Designing a minibinder against an ArsR family regulator

The target is an ArsR family transcriptional regulator from Hyphomicrobiales, possibly a single domain of the full protein.

Target sequence: MNLGVDWEQVRRERARLVILRALAEQLNGSLDSSILEEVLPLSAIREDQPWIREQLKYLEKMDAIKLTVSESIMIATLTKRGRRHIDRDIAIEGVTRPPMLGE

The site spans the target's helical residues E25, I35, E38, V39 and L42, its strand residues S30, L31, D32, T68, S70, I73 and I75, and a loop of Q26, L27 and N28. The binder is a helical protein of 90 residues.

Starting design: MKKYDKLSLDELRELFKNDPELFNRMARRAFAYAEKDAEDPVKAISAVNLLIYTMRRYAFDGDDYPFKYRNIDPDAFAKSFRKLLKKFAD

Here is the predicted structure of the unmutated complex.
Amino acid sequence: MNLGVDWEQVRRERARLVILRALAEQLNGSLDSSILEEVLPLSAIREDQPWIREQLKYLEKMDAIKLTVSESIMIATLTKRGRRHIDRDIAIEGVTRPPMLGE
Amino acid sequence: MKKYDKLSLDELRELFKNDPELFNRMARRAFAYAEKDAEDPVKAISAVNLLIYTMRRYAFDGDDYPFKYRNIDPDAFAKSFRKLLKKFAD
Repeated sequence: MNLGVDWEQVRRERARLVILRALAEQLNGSLDSSILEEVLPLSAIREDQPWIREQLKYLEKMDAIKLTVSESIMIATLTKRGRRHIDRDIAIEGVTRPPMLGE
Repeated sequence: MKKYDKLSLDELRELFKNDPELFNRMARRAFAYAEKDAEDPVKAISAVNLLIYTMRRYAFDGDDYPFKYRNIDPDAFAKSFRKLLKKFAD
């Protein structure tokens, strides 16, 4: 048995939470996907744009974010549902549950 | 005195540390302008997003990573940021 089969999914789920938190910290709830390449390494997650955009597409599918695309620019904006996940009001499948505030 | 035009990057940091509401007000106005009035809103939001995110890390998190490790020229960044202040502060 290799419990490590889930480590890739665990890594994706952690990254999705990190992304939602980063969006919540912004005044307009939005970040350009290119900035996320600088955000994720702060949580020891170093991945390229295609990988990051896959996580963004998943979060959009789950209605945790909204994506606005123009040419090569992709902007992610946090939705109310995404904020509720961060606040622990709901649990979005495929996204790590946030720890309690201050923990 | 409103001489935002002369502030160095470090002086901008201190300004915002001492007046976070000024930073937030300027940022809200800059994003509103980018969303409502810019010729290419997505491009404008992306540009404002970079400036605001970078200064927030620098001023409020004490993180000079963008300037030391991403080769962002501090003088050019400060110049761009002073334009935001001039247009959107007060």

At the start, the binder's third helix makes most of the contacts, through V42, K43, I45, S46, N49 and Y53. Its second helix touches the target's loop, and R70 in its fourth forms a salt bridge with target E38. Every structure and binding effect described here is computed, not measured. All mutations are in the binder, and each variant is built on and compared with the best design so far.

Does the variant with E35F and S46P bind the target more tightly than the starting design?

Prediction: No, far less tightly, and no reliable complex emerges. Binder E35, in the second helix, only grazes target N28, while S46, in the third, hydrogen-bonds to target D32 and rests against I73. Proline removes the hydroxyl and tends to disrupt helices, so it is a plausible cause, though E35F may contribute. Neither mutation is kept.

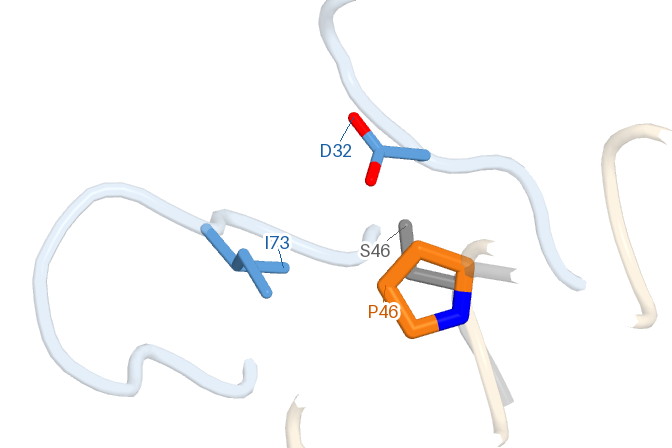
S46P near target D32 and I73, with the variant overlaid on the earlier pose; close-ups show old side chains in gray, new ones in orange and target residues in blue. The close-ups each come from a single predicted structure, whose polar contacts are dashed; the description keeps to bonds found in a majority of the models.

In which direction do D5E and D64E push binding?

Prediction: Upward. Binder positions 5, in a loop, and 64, in the fourth helix, have no lasting contact with the target before or after. Each mutation keeps the negative charge and lengthens the side chain. Glutamate generally suits a helix better than aspartate, but the contacts do not explain the gain. Both are carried forward.

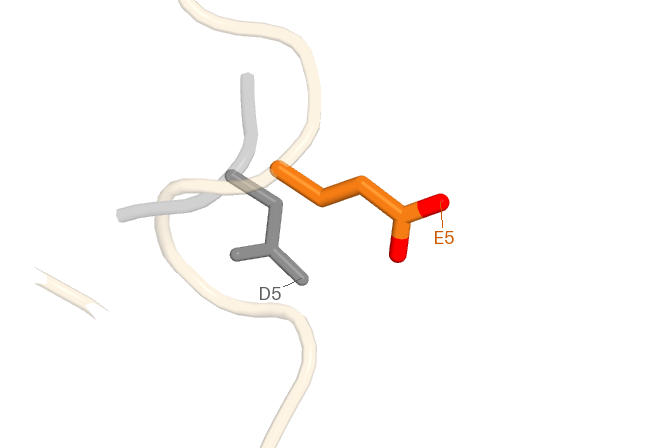
D5E, with no target residue near enough to draw.

Does F31Y reduce how well the binder holds onto the target?

Prediction: No, the hold becomes firmer. Either ring at this second-helix position lies against target N28, and tyrosine's added hydroxyl may suit that polar neighbor. The interface also adjusts. Binder N49 gives up packing with target L31 and hydrogen bonds to the backbone of S30 and D32, bonding instead to the N28 and D32 side chains. Binder Y53 now meets target L31. F31Y joins the best design so far.

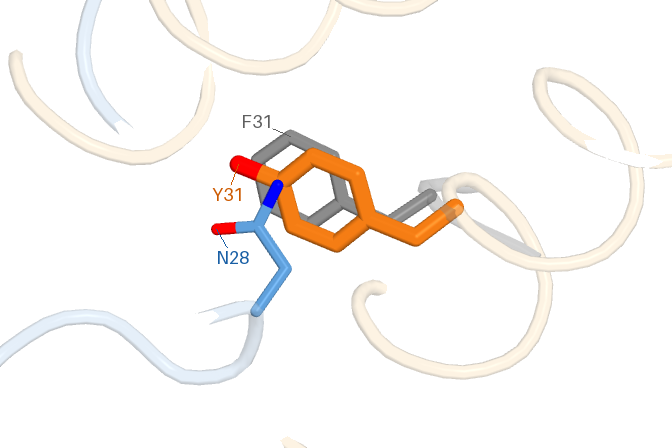
F31Y beside target N28.

Would I45F and R56L help or hurt the interaction?

Prediction: Hurt, and badly. Both lie in the third helix. Binder I45 sits against target I75, and the larger phenylalanine also reaches N28 and S30. Binder R56 brushes target E25 and Q26, whereas uncharged leucine brushes only Q26. Binder N49 trades its side-chain bonds to target N28 and D32 for a backbone bond to D32 and packing with L31 and I35. Crowding by the ring or loss of charge near an acidic residue could be responsible. The pair is dropped.

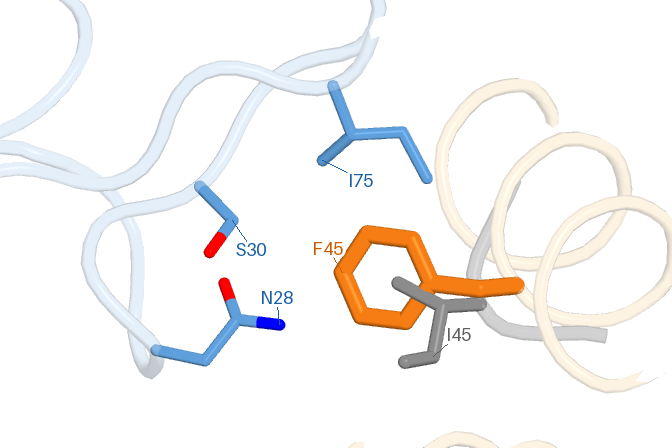
I45F among target N28, S30 and I75.

What is the likely effect of K3N and N24D?

Prediction: Likely no real change in binding. Binder position 3 is in a loop and makes no regular contact either way. Position 24, in the second helix, only skims target L27 in these models, as either asparagine or aspartate. Binder L50 picks up packing with target I35, to no evident benefit. Neither mutation is adopted.

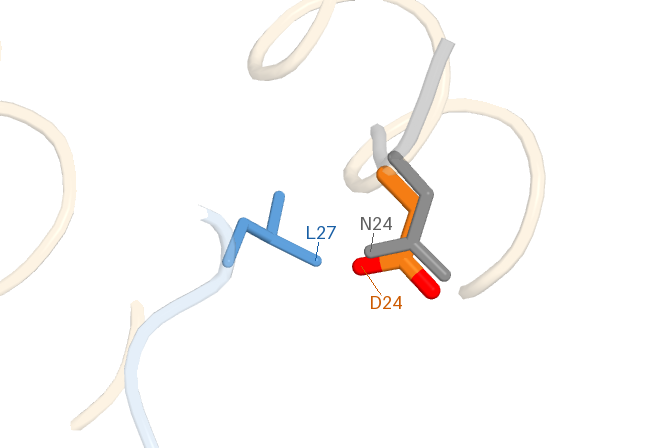
N24D next to target L27.

Does the variant with Y31F and F60Y bind more tightly than the best design so far?

Prediction: No, less tightly. Binder F31 still lies against target N28, but N49 returns to its starting contacts and Y53 leaves target L31. Position 60, in the third helix, stays clear of the target with either ring. The reversal mirrors the earlier F31Y result, which suggests that the lost hydroxyl matters, although F60Y is not tested separately. The binder keeps Y31 and F60.

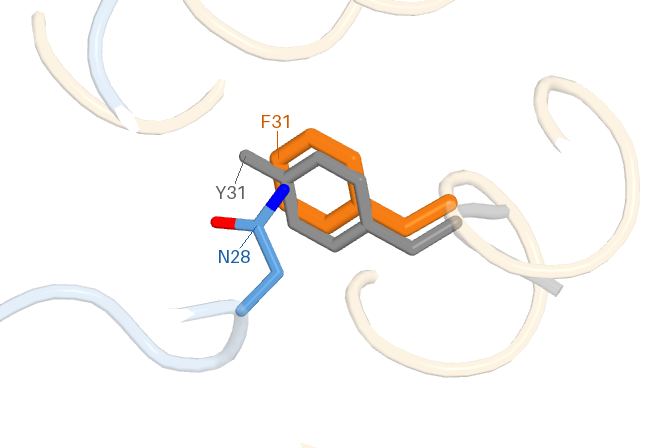
Y31F beside target N28.

Which way do M26V and Y69K move binding?

Prediction: Nowhere; it stays about the same. Binder position 26, in the second helix, has no consistent target contact with either side chain. In the fourth helix, Y69 has none either, and its lysine replacement just reaches target E38. The charges are complementary, but so glancing an encounter may add little. The best design so far is unchanged.

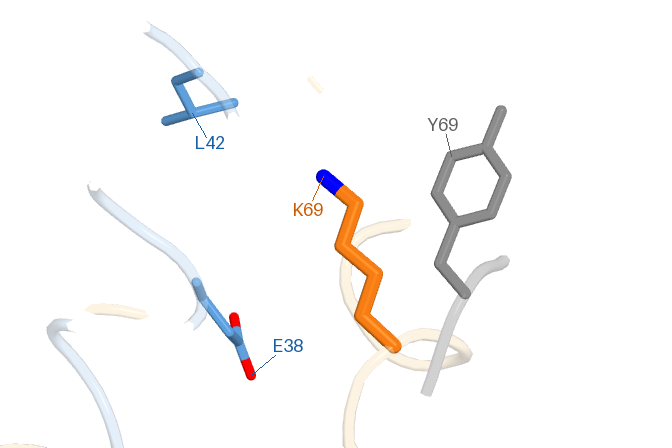
Y69K with target E38 and L42.

Do F16Q, N24D and Y69K loosen the binder's hold?

Prediction: No, the hold is essentially unaffected. F16Q replaces a hydrophobic ring with a polar amide in the first helix, out of contact with the target. Binder D24 grazes target L27 as N24 does, and K69 makes no lasting contact here. Binder Y53 loses its packing with target L31 at no apparent net cost. The variant is set aside.

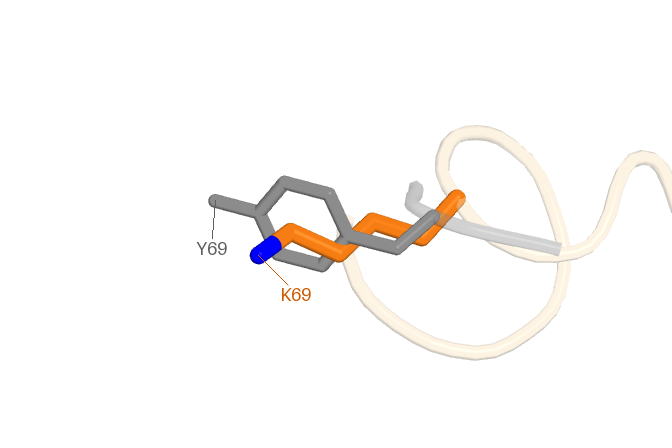
Y69K, with no target residue close enough to show.

Would N24D alone help or hurt?

Prediction: Neither, really. Aspartate has nearly the shape of asparagine and makes the same faint contact with target L27, whose side chain offers no partner for a charge. Binder R28 gains packing with that leucine, without altering the outcome. N24 stays.

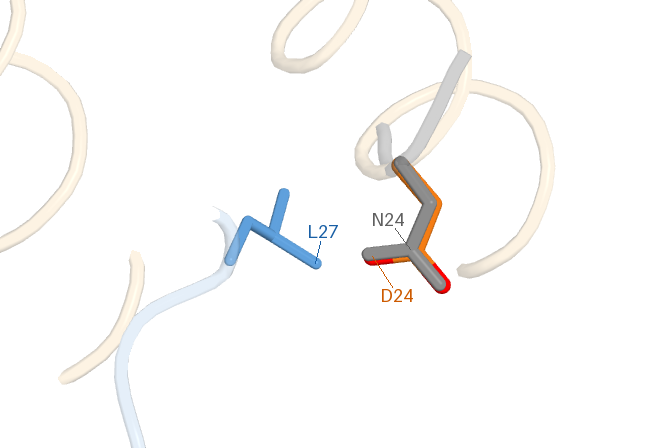
N24D next to target L27.

What is Y53R likely to do?

Prediction: Likely a large loss in binding, with no dependable placement on the target. Binder Y53, in the third helix, covers target L31, I35 and V39. A broad aromatic ring suits this hydrophobic patch, while flexible, charged arginine probably covers it poorly and is costly to bury. Y53 is retained.

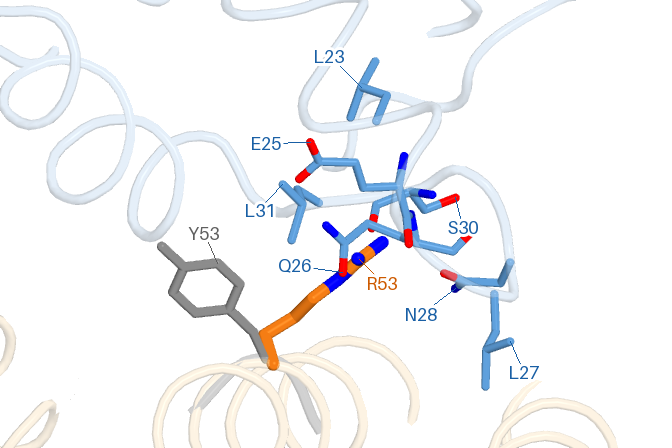
Y53R overlaid on the earlier pose, with target L23, E25, Q26, L27, N28, S30 and L31.

Does the variant with F16Q, T54I and Y69K bind more tightly than the best design so far?

Prediction: Yes, more tightly. Binder positions 16 and 54 remain out of contact, but K69 now lies against target E38. Binder Y53 leaves target L31 and both packs against and hydrogen-bonds to E38, while binder V42 reaches target T68. T54I, which makes the neighbor of Y53 more hydrophobic, is the only mutation not seen in earlier neutral variants. It may help settle the third helix, but it is not tested alone, so the gain belongs to the combination. All three are carried forward.

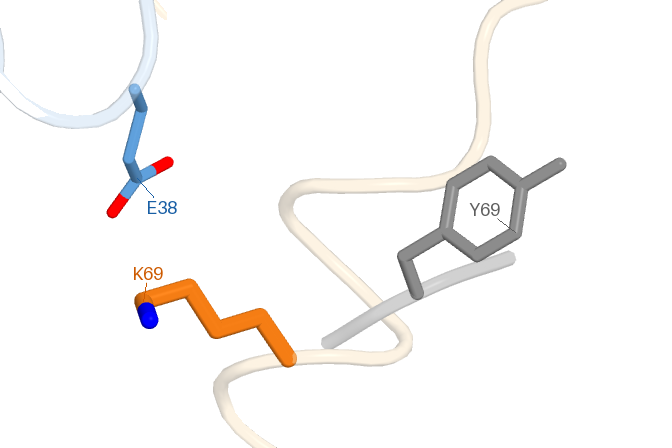
Y69K at target E38, with the previous binder overlaid on the new pose.

In which direction does L50A push binding?

Prediction: Neither way; it stays roughly level. Binder L50, in the third helix, rests on target I35, which the short alanine hardly reaches. Meanwhile, binder D40 gains a hydrogen bond to target S70, and binder V42 meets target I75. Either the leucine contributes little or these contacts compensate. L50A is not adopted.

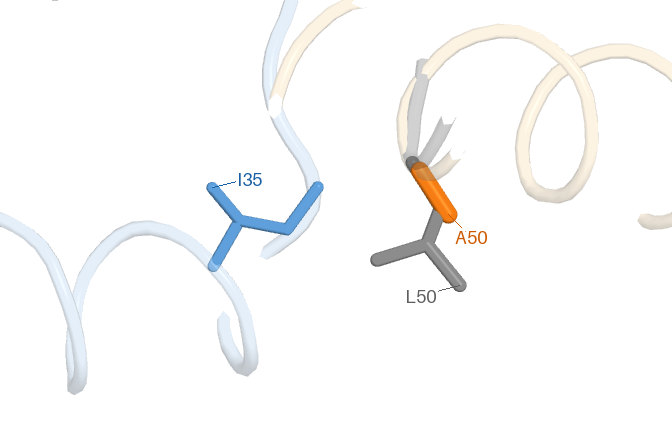
L50A opposite target I35.

Do V42H and I45W reduce the binder's hold on the target?

Prediction: Yes, the hold is greatly reduced, and the model finds no convincing complex. Binder V42 fits against target T68, S70 and I73, and binder I45 against I75. Bulky rings in place of these compact side chains may keep the third helix from seating on the target's strands. That would agree with the variant containing I45F, though none of these mutations is tested alone. Both are discarded.

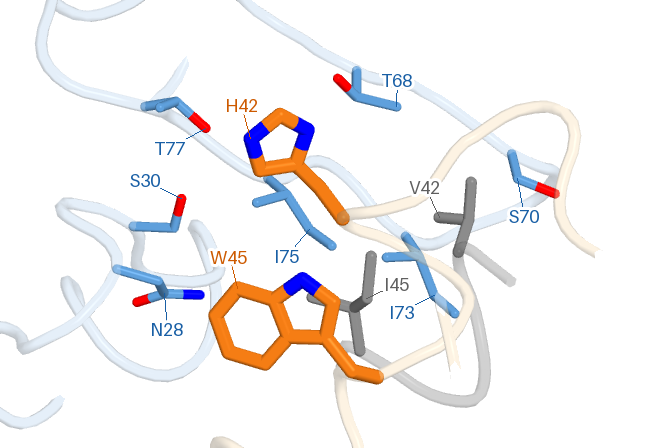
V42H and I45W overlaid on the earlier pose, with target N28, S30, T68, S70, I73, I75 and T77.

Would S46T help or hurt the interaction?

Prediction: Hurt, severely, leaving the bound arrangement uncertain. Threonine keeps the hydroxyl with which binder S46 bonds to target D32, but adds a methyl branch. Since serine already touches target I73, there may be no room for it, and threonine is also less at home in a helix. S46 is kept.

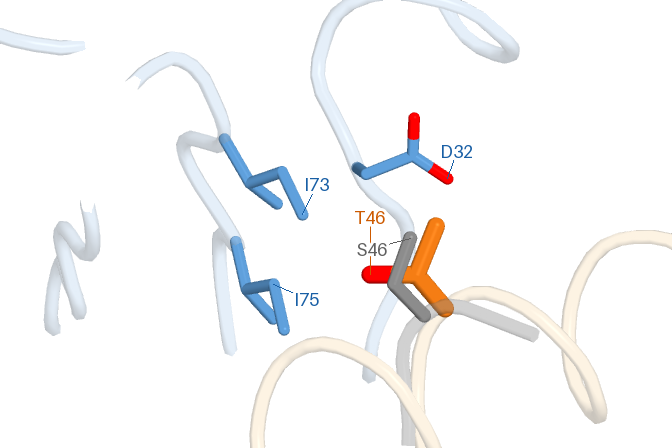
S46T with target D32, I73 and I75.

What is the likely effect of S46D?

Prediction: Likely a large loss in binding, again without a trustworthy complex. Aspartate replaces the binder's hydrogen-bond donor with a negative charge facing the negative target D32, beside hydrophobic I73. Repulsion probably adds to the size problem suggested by threonine. The serine stays.

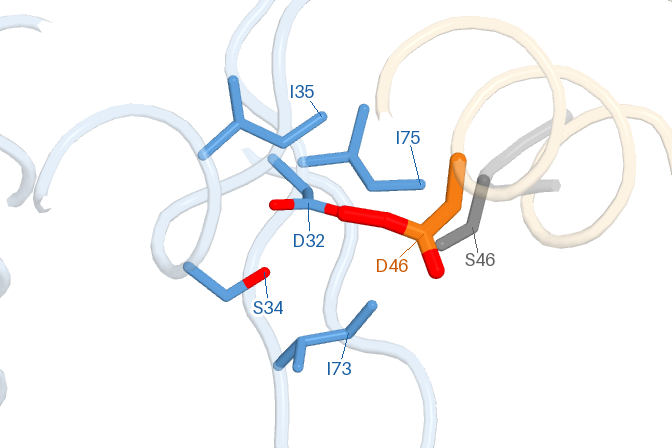
S46D with target D32, S34, I35, I73 and I75.

Does the variant with Y31L and N49Q bind more tightly than the best design so far?

Prediction: No, less tightly. Leucine at binder position 31 scarcely reaches target N28, where tyrosine packs. Binder N49 hydrogen-bonds to the target's D32 side chain; the longer glutamine instead bonds to S30 and the backbone of S30 and D32, and leans on target L31. Binder V42 exchanges target T68 for I75, D40 gains a bond to target S70, and R56 loses one to target Q26. Extra hydrogen bonds at position 49 thus bring no net benefit, though the two mutations cannot be separated. Neither is kept.

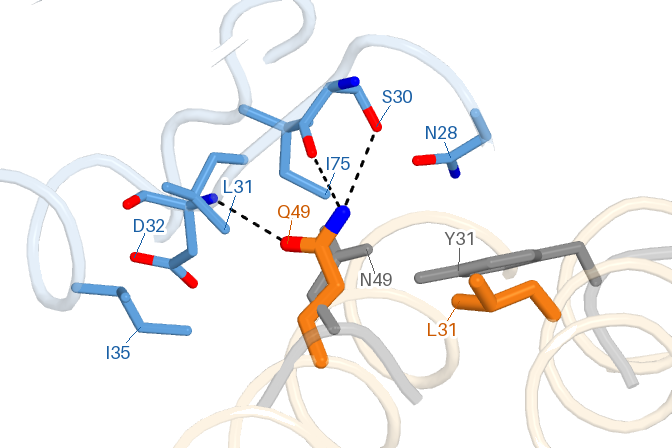
N49Q and Y31L with target N28, S30, L31, D32, I35 and I75.

Which way does R57F push binding?

Prediction: Sharply downward. Binder R57, in the third helix, hydrogen-bonds to the backbone of target E38 and lies along L42. Phenylalanine cannot donate that bond and makes no lasting contact. The binder also loses the contacts of V42 with target T68, Y53 with V39, and R56 with Q26, suggesting that the arginine steadies the whole helix on the site. R57 remains.

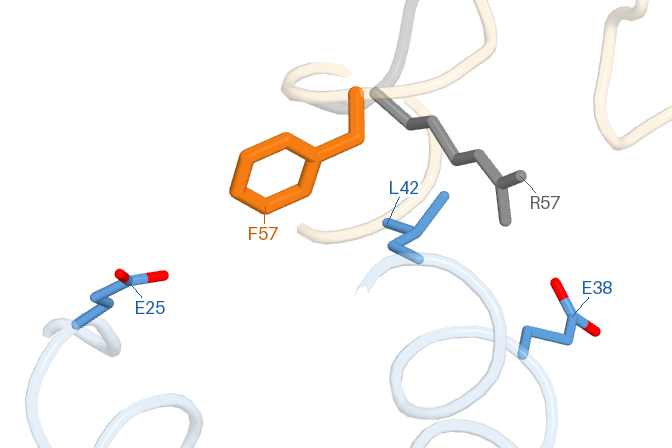
R57F with target E25, E38 and L42.

Do S46L, N49P and R70Y weaken the binder's hold?

Prediction: Yes, the hold is much weaker, and no credible bound structure results. The mutations remove the groups with which binder S46 and N49 hydrogen-bond to target D32, and the charge behind R70's salt bridge to E38. They also put a larger side chain at position 46 and a proline in the third helix. Any of these could account for the loss, and all three are dropped.

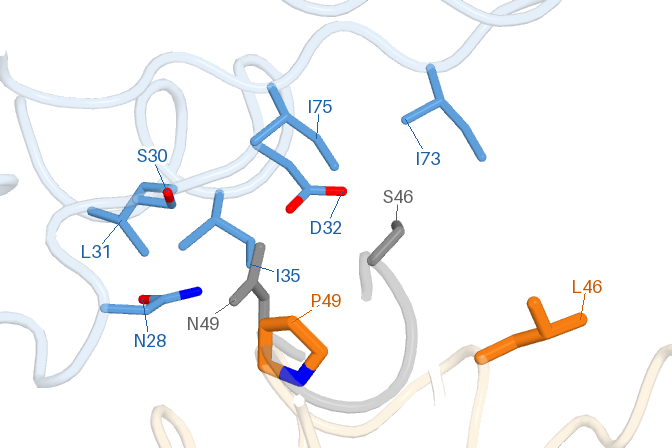
S46L and N49P overlaid on the earlier pose, with target N28, S30, L31, D32, I35, I73 and I75.

The best design overall carries D5E, F16Q, F31Y, T54I, D64E and Y69K. It is predicted to bind far better than the starting design, with a confidently modelled interface.

Final design: MKKYEKLSLDELRELQKNDPELFNRMARRAYAYAEKDAEDPVKAISAVNLLIYIMRRYAFDGDEYPFKKRNIDPDAFAKSFRKLLKKFAD

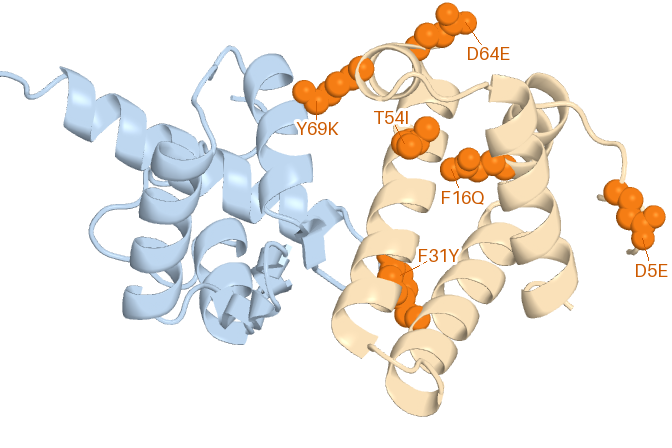
The final complex, with the target in pale blue, the binder in pale orange and side chains that differ from the start as orange spheres.

What does this target want from a binder?

The predictions favor a third helix that fits the site closely. Single mutations give the clearest evidence for three binder positions: a small serine at 46 to bond with target D32, an aromatic tyrosine at 53 over I35 and V39 with a bond to E38, and an arginine at 57 reaching the E38 backbone and L42. In the second helix, tyrosine is preferred to phenylalanine at 31, against target N28.

Combined mutations give less direct support for compact hydrophobic residues at binder positions 42 and 45, asparagine at 49 facing target D32, and arginines at 56 and 70 facing Q26 and E38. Binder Y65 and K69 complete the modelled packing around target E38, while position 24 tolerates aspartate and position 50 alanine.

The predictions argue against larger or acidic side chains at binder position 46, rings at 42 and 45, proline in the third helix, and replacing Y53 with a charged residue or R57 with a hydrophobic ring. They also favor attention to positions outside the interface, since the D5E and D64E pair improves computed binding without touching the target.